The target is a capsid protein from an uncultured virus, possibly just one domain of it.

Target sequence: MAFKRKSYRKKRVFKRRAIRRVYKRVMRPETKTIYNTGTTPCDTVGTISLLNGIQQGDTGDNREGRKITLKGIQLRGVDYATDTTGKDQMHRIMIVQQLRPNGTYPLINDILQATTISSLRNRYKLHDFKVLVDKTITLNASGESGSTRLIRIYKKLFLNQYFNSQNTGNVADIQTNALYLIAIGSNATGATAGAFGYTVQLSFVDN

Starting nanobody binder, numbered sequentially along the chain: DVQLQASGGGSVQAGGSLRLSCVASQNISRFLGMGWYRQVPGSQRERVALIVLDRTPYAGSVEGRFTISRDNAKNSIYLQMNNLKPEDSAVYYCRATDDDYYWGQGTQVTVSS

Nothing here was measured in an experiment; all structures and effects on binding are computational predictions.

With R55L, predicted affinity falls far below that of the parent, the best design so far. Binder R55, in CDR2, packs against target T39. Leucine could offer a hydrocarbon surface for similar packing, though it is shorter and uncharged. The mutant has no reliable pose, so its contacts cannot tell us what changed, and the starting design remains the parent.

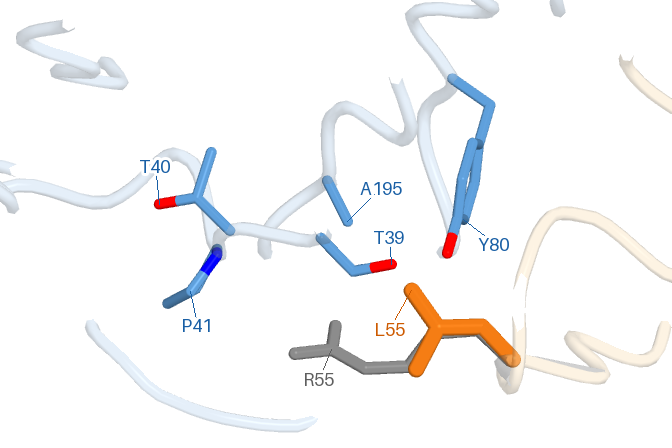
R55L laid onto the parent's pose near target T39, Y80 and A195, with the old side chain gray, the new one orange and target residues blue. The close-ups each come from a single predicted structure, whose polar contacts are dashed; the text follows the consensus of the predictions, so the two can differ.

As long as V52T/R55N is included, the binder is expected to underperform the parent badly. In CDR2, V52 rests on target V78, Y80 and G197, while R55 lies against target T39. Threonine keeps valine's shape but brings a hydroxyl to a largely nonpolar patch, which may be costly. With two replacements and no dependable pose, however, neither can be singled out.

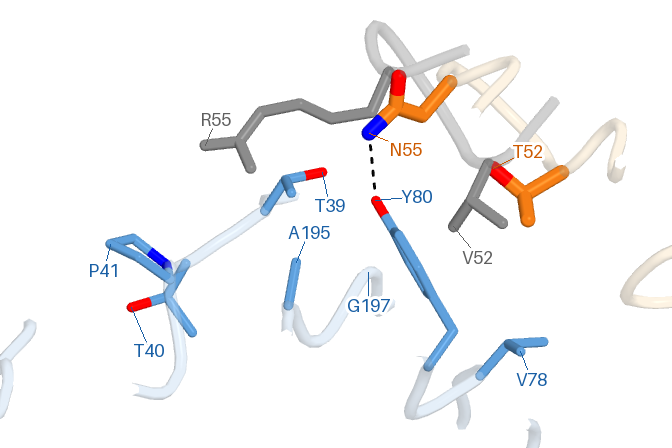
V52T/R55N near target T39, V78, Y80 and G197.

The D100W mutant ranks below the parent in predicted binding. Binder D100, in CDR3, only grazes target L150. A tryptophan might seem a natural partner for that leucine, but no convincing pose emerges to show such a contact. A hydrophobic neighbor is evidently not reason enough to add a large ring.

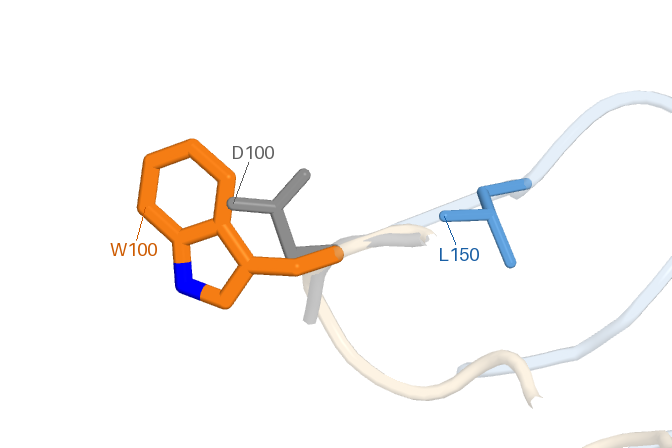
D100W beside target L150.

The D54E/T97I mutant's affinity probably rises far above the parent's. In CDR2, E54 keeps the hydrogen bond that aspartate makes to target T39. In CDR3, T97 packs on target L150, whereas I97 reaches both L150 and V78, a sensible setting for a larger, fully nonpolar side chain. Binder R47 gains a hydrogen bond to target T148 as binder R95 loses one, and binder Y101 gains one to the backbone of target L150.

The added packing is an appealing explanation, but the replacements arrive together and neither can claim the credit alone. Both are carried forward in the new parent.

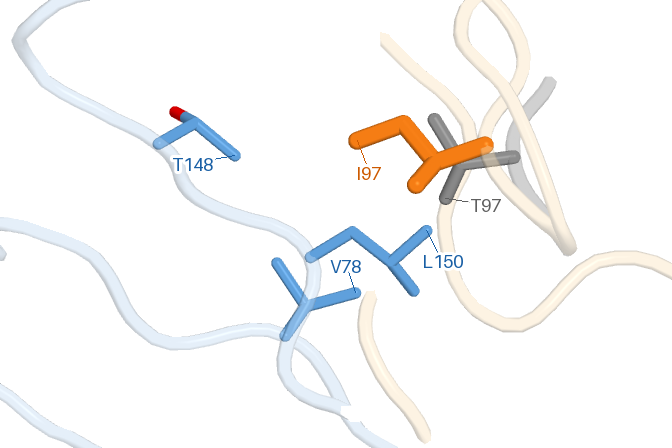
T97I among target V78, T148 and L150.

Assessed on this parent, R55L is predicted to bind about as well as the parent does. The binder now has a usable pose, with L55 touching target Y80 as well as T39. Binder L53 and E54 also pack on target T39, and the backbone of binder R45 bonds to target E144. Meanwhile binder R47 loses its hydrogen bond to the backbone of target T82 and its packing on T84. The gains and losses may cancel, and the replacement is not kept.

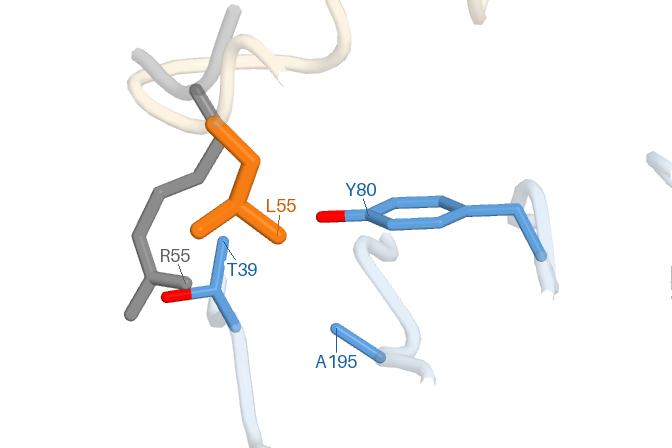
R55L near target T39, Y80 and A195.

With L50V, computed affinity is sharply diminished. Binder L50, in CDR2, packs on the ring of target Y80. Valine is also hydrophobic, but it is a carbon shorter and branches closer to the backbone, so it may not reach the ring in the same way. That remains an inference, since the mutant cannot be placed on the target with confidence.

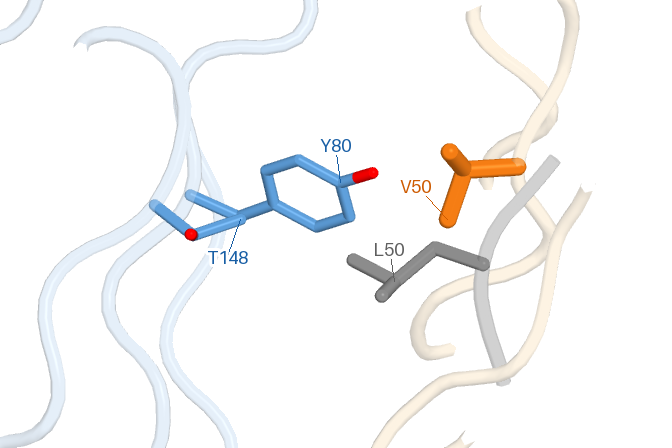
L50V near target Y80 and T148.

Carrying G33S, the binder is expected to underperform the parent. G33, in CDR1, makes only marginal contact with target V78. Serine packs against that valine, and binder L53 picks up target T39, so the contacts alone do not explain the decline. Perhaps a hydroxyl is unwelcome beside a nonpolar side chain, or the loop needs the backbone freedom of glycine.

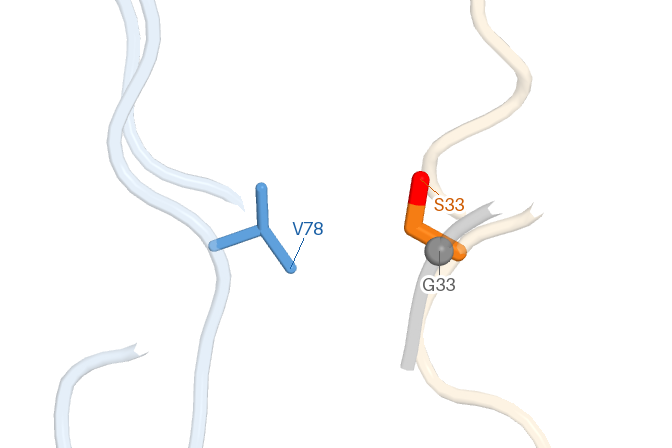
G33S beside target V78.

The D98Y mutant outranks the parent in predicted binding. Aspartate and tyrosine alike merely brush target L150 from this CDR3 position, and neighboring binder D99 loses its salt bridge to target R76. The contacts therefore do not account for the improvement. An indirect effect on the loop's shape or charge is possible, but unproven. Y98 joins E54 and I97 in the new parent.

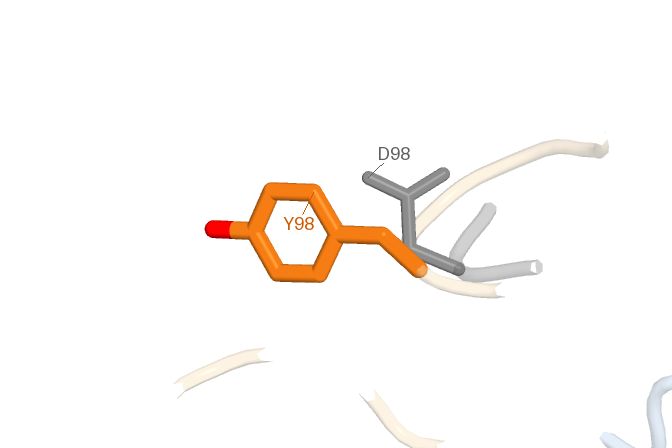
D98Y, with no target residue close enough to be drawn.

The Y101L mutant's affinity probably sinks far below the parent's. Y101, in CDR3, both packs on target L150 and hydrogen bonds to its backbone. Leucine has neither the broad ring nor the hydroxyl, and hardly meets L150.

The losses spread further: binder I97 leaves target L150, binder R45 loses its salt bridge to target E144, and binder R47 loses its bond to the backbone of target S147. Binder L53 gains packing on target G38 and T39, apparently too little to compensate. The tyrosine may help seat this whole side of the interface.

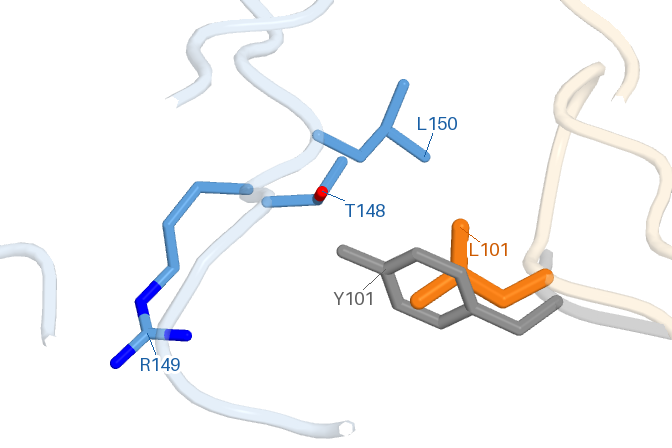
Y101L near target T148, R149 and L150.

Assessed together, the replacements P57K/Y58E leave the binder predicted to be weaker than the parent. In CDR2, P57 packs on target Y80 and T82, while lysine keeps only T82. Y58 lightly touches target T82 and D83, and glutamate finds no lasting partner. Hydrogen bonds also shuffle, with binder R47 trading target T82 and T148 for S147 and binder R95 regaining T148. Losing proline's fit against Y80 could matter, as could bringing an acid near D83, but this mutant cannot separate the two.

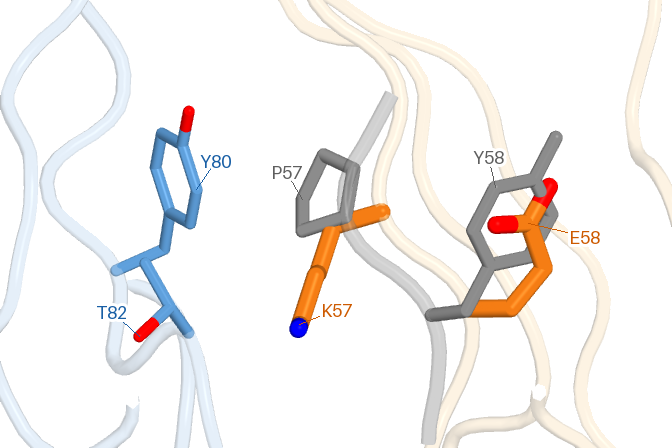
P57K/Y58E near target Y80 and T82.

With R55L on the parent that now carries Y98, predicted affinity improves. Leucine again packs on both target T39 and Y80, where arginine packs only on T39. Binder L53 adds contact with target T39, the backbone of binder R45 bonds to target E144, and binder Y37 exchanges packing on E144 for a hydrogen bond to target T148. Binder R47 again gives up target T82 and T84. L55 is carried forward.

The same replacement has thus been strongly unfavorable, neutral and favorable on three different parents. Leucine suits a threonine methyl group and an aromatic ring, but it makes those same contacts in the neutral case, so its value seems to depend on the rest of the binder.

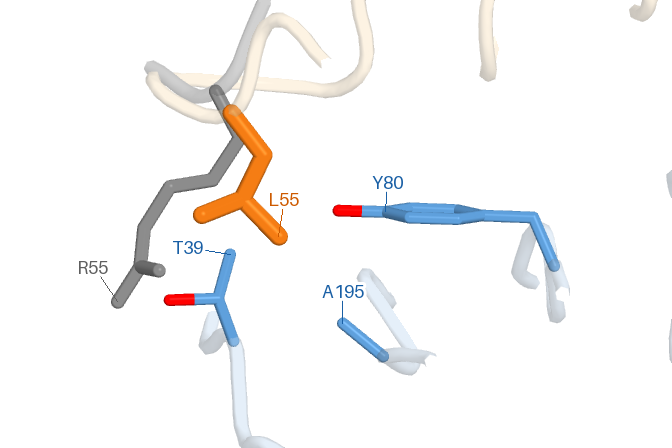
R55L with target T39, Y80 and A195.

As long as L55I/R95H is present, the binder is expected to fall well short of the parent. Isoleucine preserves the packing on target T39 and Y80. In CDR3, R95 only skims target E144 and T148, and the shorter histidine has no steady contact. Binder Y37 moves its hydrogen bond from target T148 to S147, while binder R47 loses its bond to the S147 backbone. Disturbance of this polar network may be the cause, though neither replacement is tested alone.

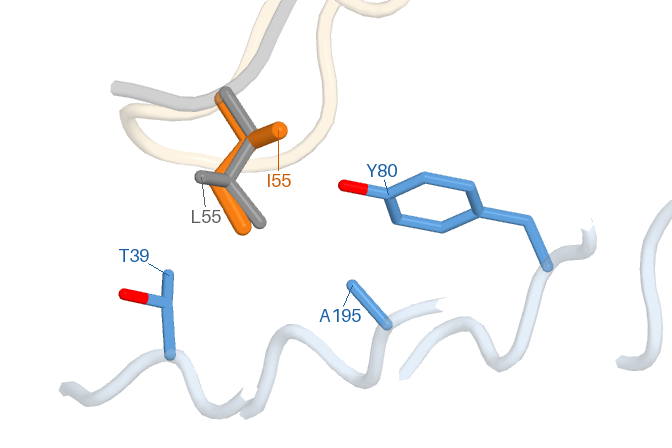
L55I near target T39, Y80 and A195.

The E54L mutant ranks far below the parent in predicted binding. Binder E54 hydrogen bonds to target T39 and packs against it. Leucine cannot make that bond and holds no stable contact with the target. Farther away, binder Y37 and L50 lose target T148, and binder Y101 loses target R149. Both aspartate and glutamate bond to T39, which suggests that position 54 needs a hydrogen-bond acceptor, even though its neighbors on either side are leucines.

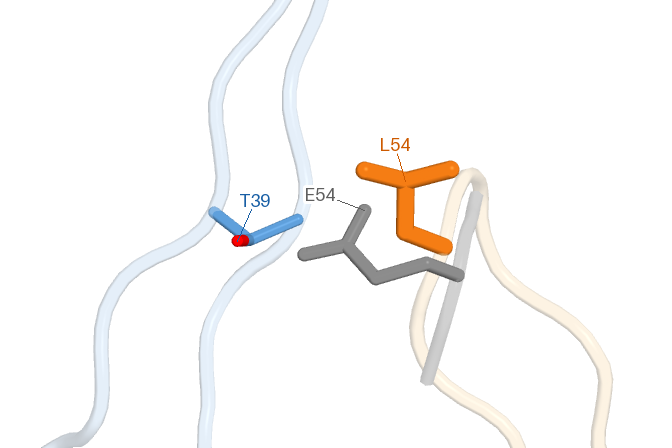
E54L beside target T39.

The P57V mutant's affinity probably drops a long way below the parent's. Here binder P57 packs on target Y80, and valine touches both Y80 and T82, which looks locally like a gain. Yet other CDR2 contacts disappear: binder L50 leaves target T148, E54 stops packing on target T39, and L55 leaves target Y80. Proline's ring restrains the backbone, so its real contribution may be to hold those neighbors in position.

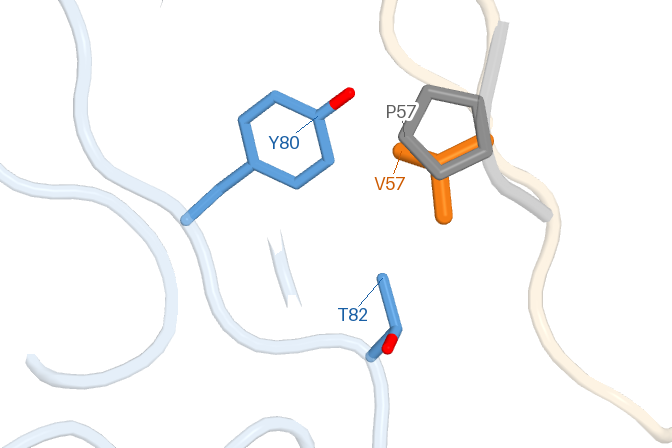
P57V near target Y80 and T82.

Assessed next, Y101A is predicted to underperform the parent. Binder Y101 now packs on target R149 and L150 and bonds to the L150 backbone, and alanine keeps none of this. The backbone bond from binder R45 to target E144 goes too. The decline is milder than with leucine, although the parents differ. Both results suggest that tyrosine's reach and hydrogen bonding are hard to replace.

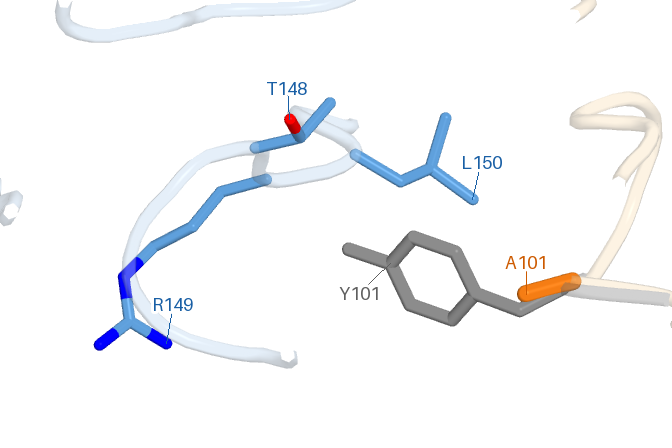
Y101A near target T148, R149 and L150.

With P57Y, computed affinity is greatly reduced. A tyrosine could in principle stack against target Y80, where the binder's proline sits, but the mutant yields no trustworthy pose. Bulk may contribute. Since valine also fares poorly, as does the mutant containing lysine, the simpler inference is that CDR2 relies on proline's constrained shape.

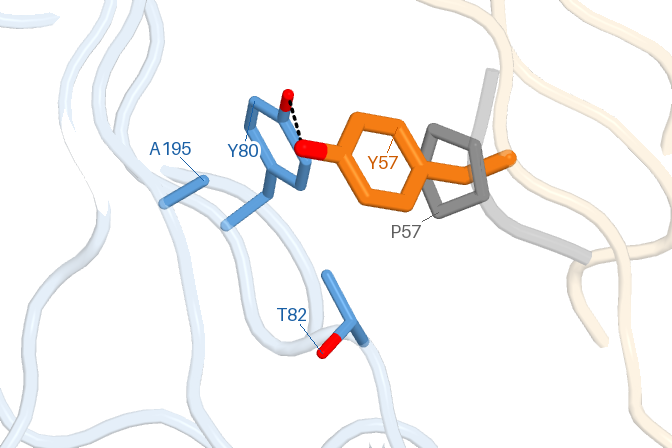
P57Y near target Y80, T82 and A195.

Carrying L50I, the binder is expected to trail the parent by a wide margin. Binder L50 packs on target Y80 and T148, and with isoleucine no credible pose is found. Isoleucine is the same size as leucine, so lost volume cannot explain both this result and L50V. Both replacements branch at the beta carbon, which suggests that side-chain shape matters here.

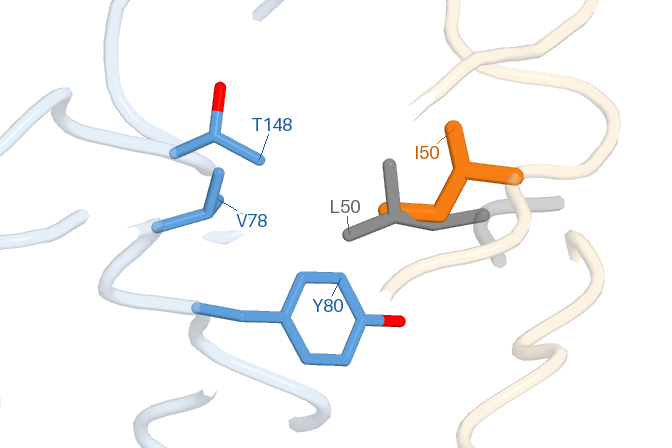
L50I near target V78, Y80 and T148.

The best design overall carries D54E/R55L/T97I/D98Y. It is predicted to bind far better than the starting nanobody, and its interface is modelled with confidence.

Final sequence: DVQLQASGGGSVQAGGSLRLSCVASQNISRFLGMGWYRQVPGSQRERVALIVLELTPYAGSVEGRFTISRDNAKNSIYLQMNNLKPEDSAVYYCRAIYDDYYWGQGTQVTVSS

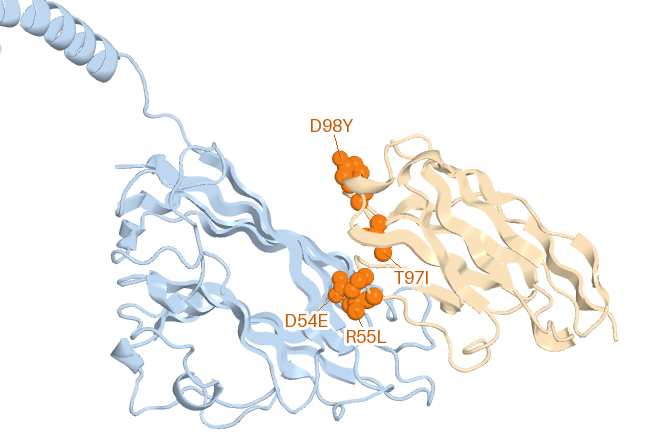
The whole final complex, with the target pale blue, the binder pale orange and side chains that differ from the start as orange spheres.

The predictions favor a binder that covers the strand surface at target V78, Y80 and L150 with well-fitted nonpolar side chains. On the binder, that means leucine at 50, valine at 52, proline at 57 and isoleucine at 97, the last supported only together with E54. Binder L53 covers target T37, T39 and G197, and L32 rests on target R76 and G77. Leucine at 55 spans target T39 and Y80, but helps only once E54, I97 and Y98 are in place. Y98 itself is favored without a clear structural reason.

Around this surface, the predictions favor specific polar partners: an acidic side chain at binder 54 for target T39, and tyrosine at binder 101 for target R149 and L150. The framework takes part too, although it was never varied. Binder Y37 and R47 bond to target T148, R47 also bonds to the backbone of target A81 and S147, and binder R45 and W103 meet target E144.

The changes to avoid, by these predictions, are beta branching at binder 50, replacing P57 or Y101, leucine at 54, serine at 33 and tryptophan at 100. The pairs V52T/R55N and L55I/R95H are also disfavored. An extra contact or a more hydrophobic side chain is no guarantee of improvement, so judge each replacement by what happens to the rest of the interface.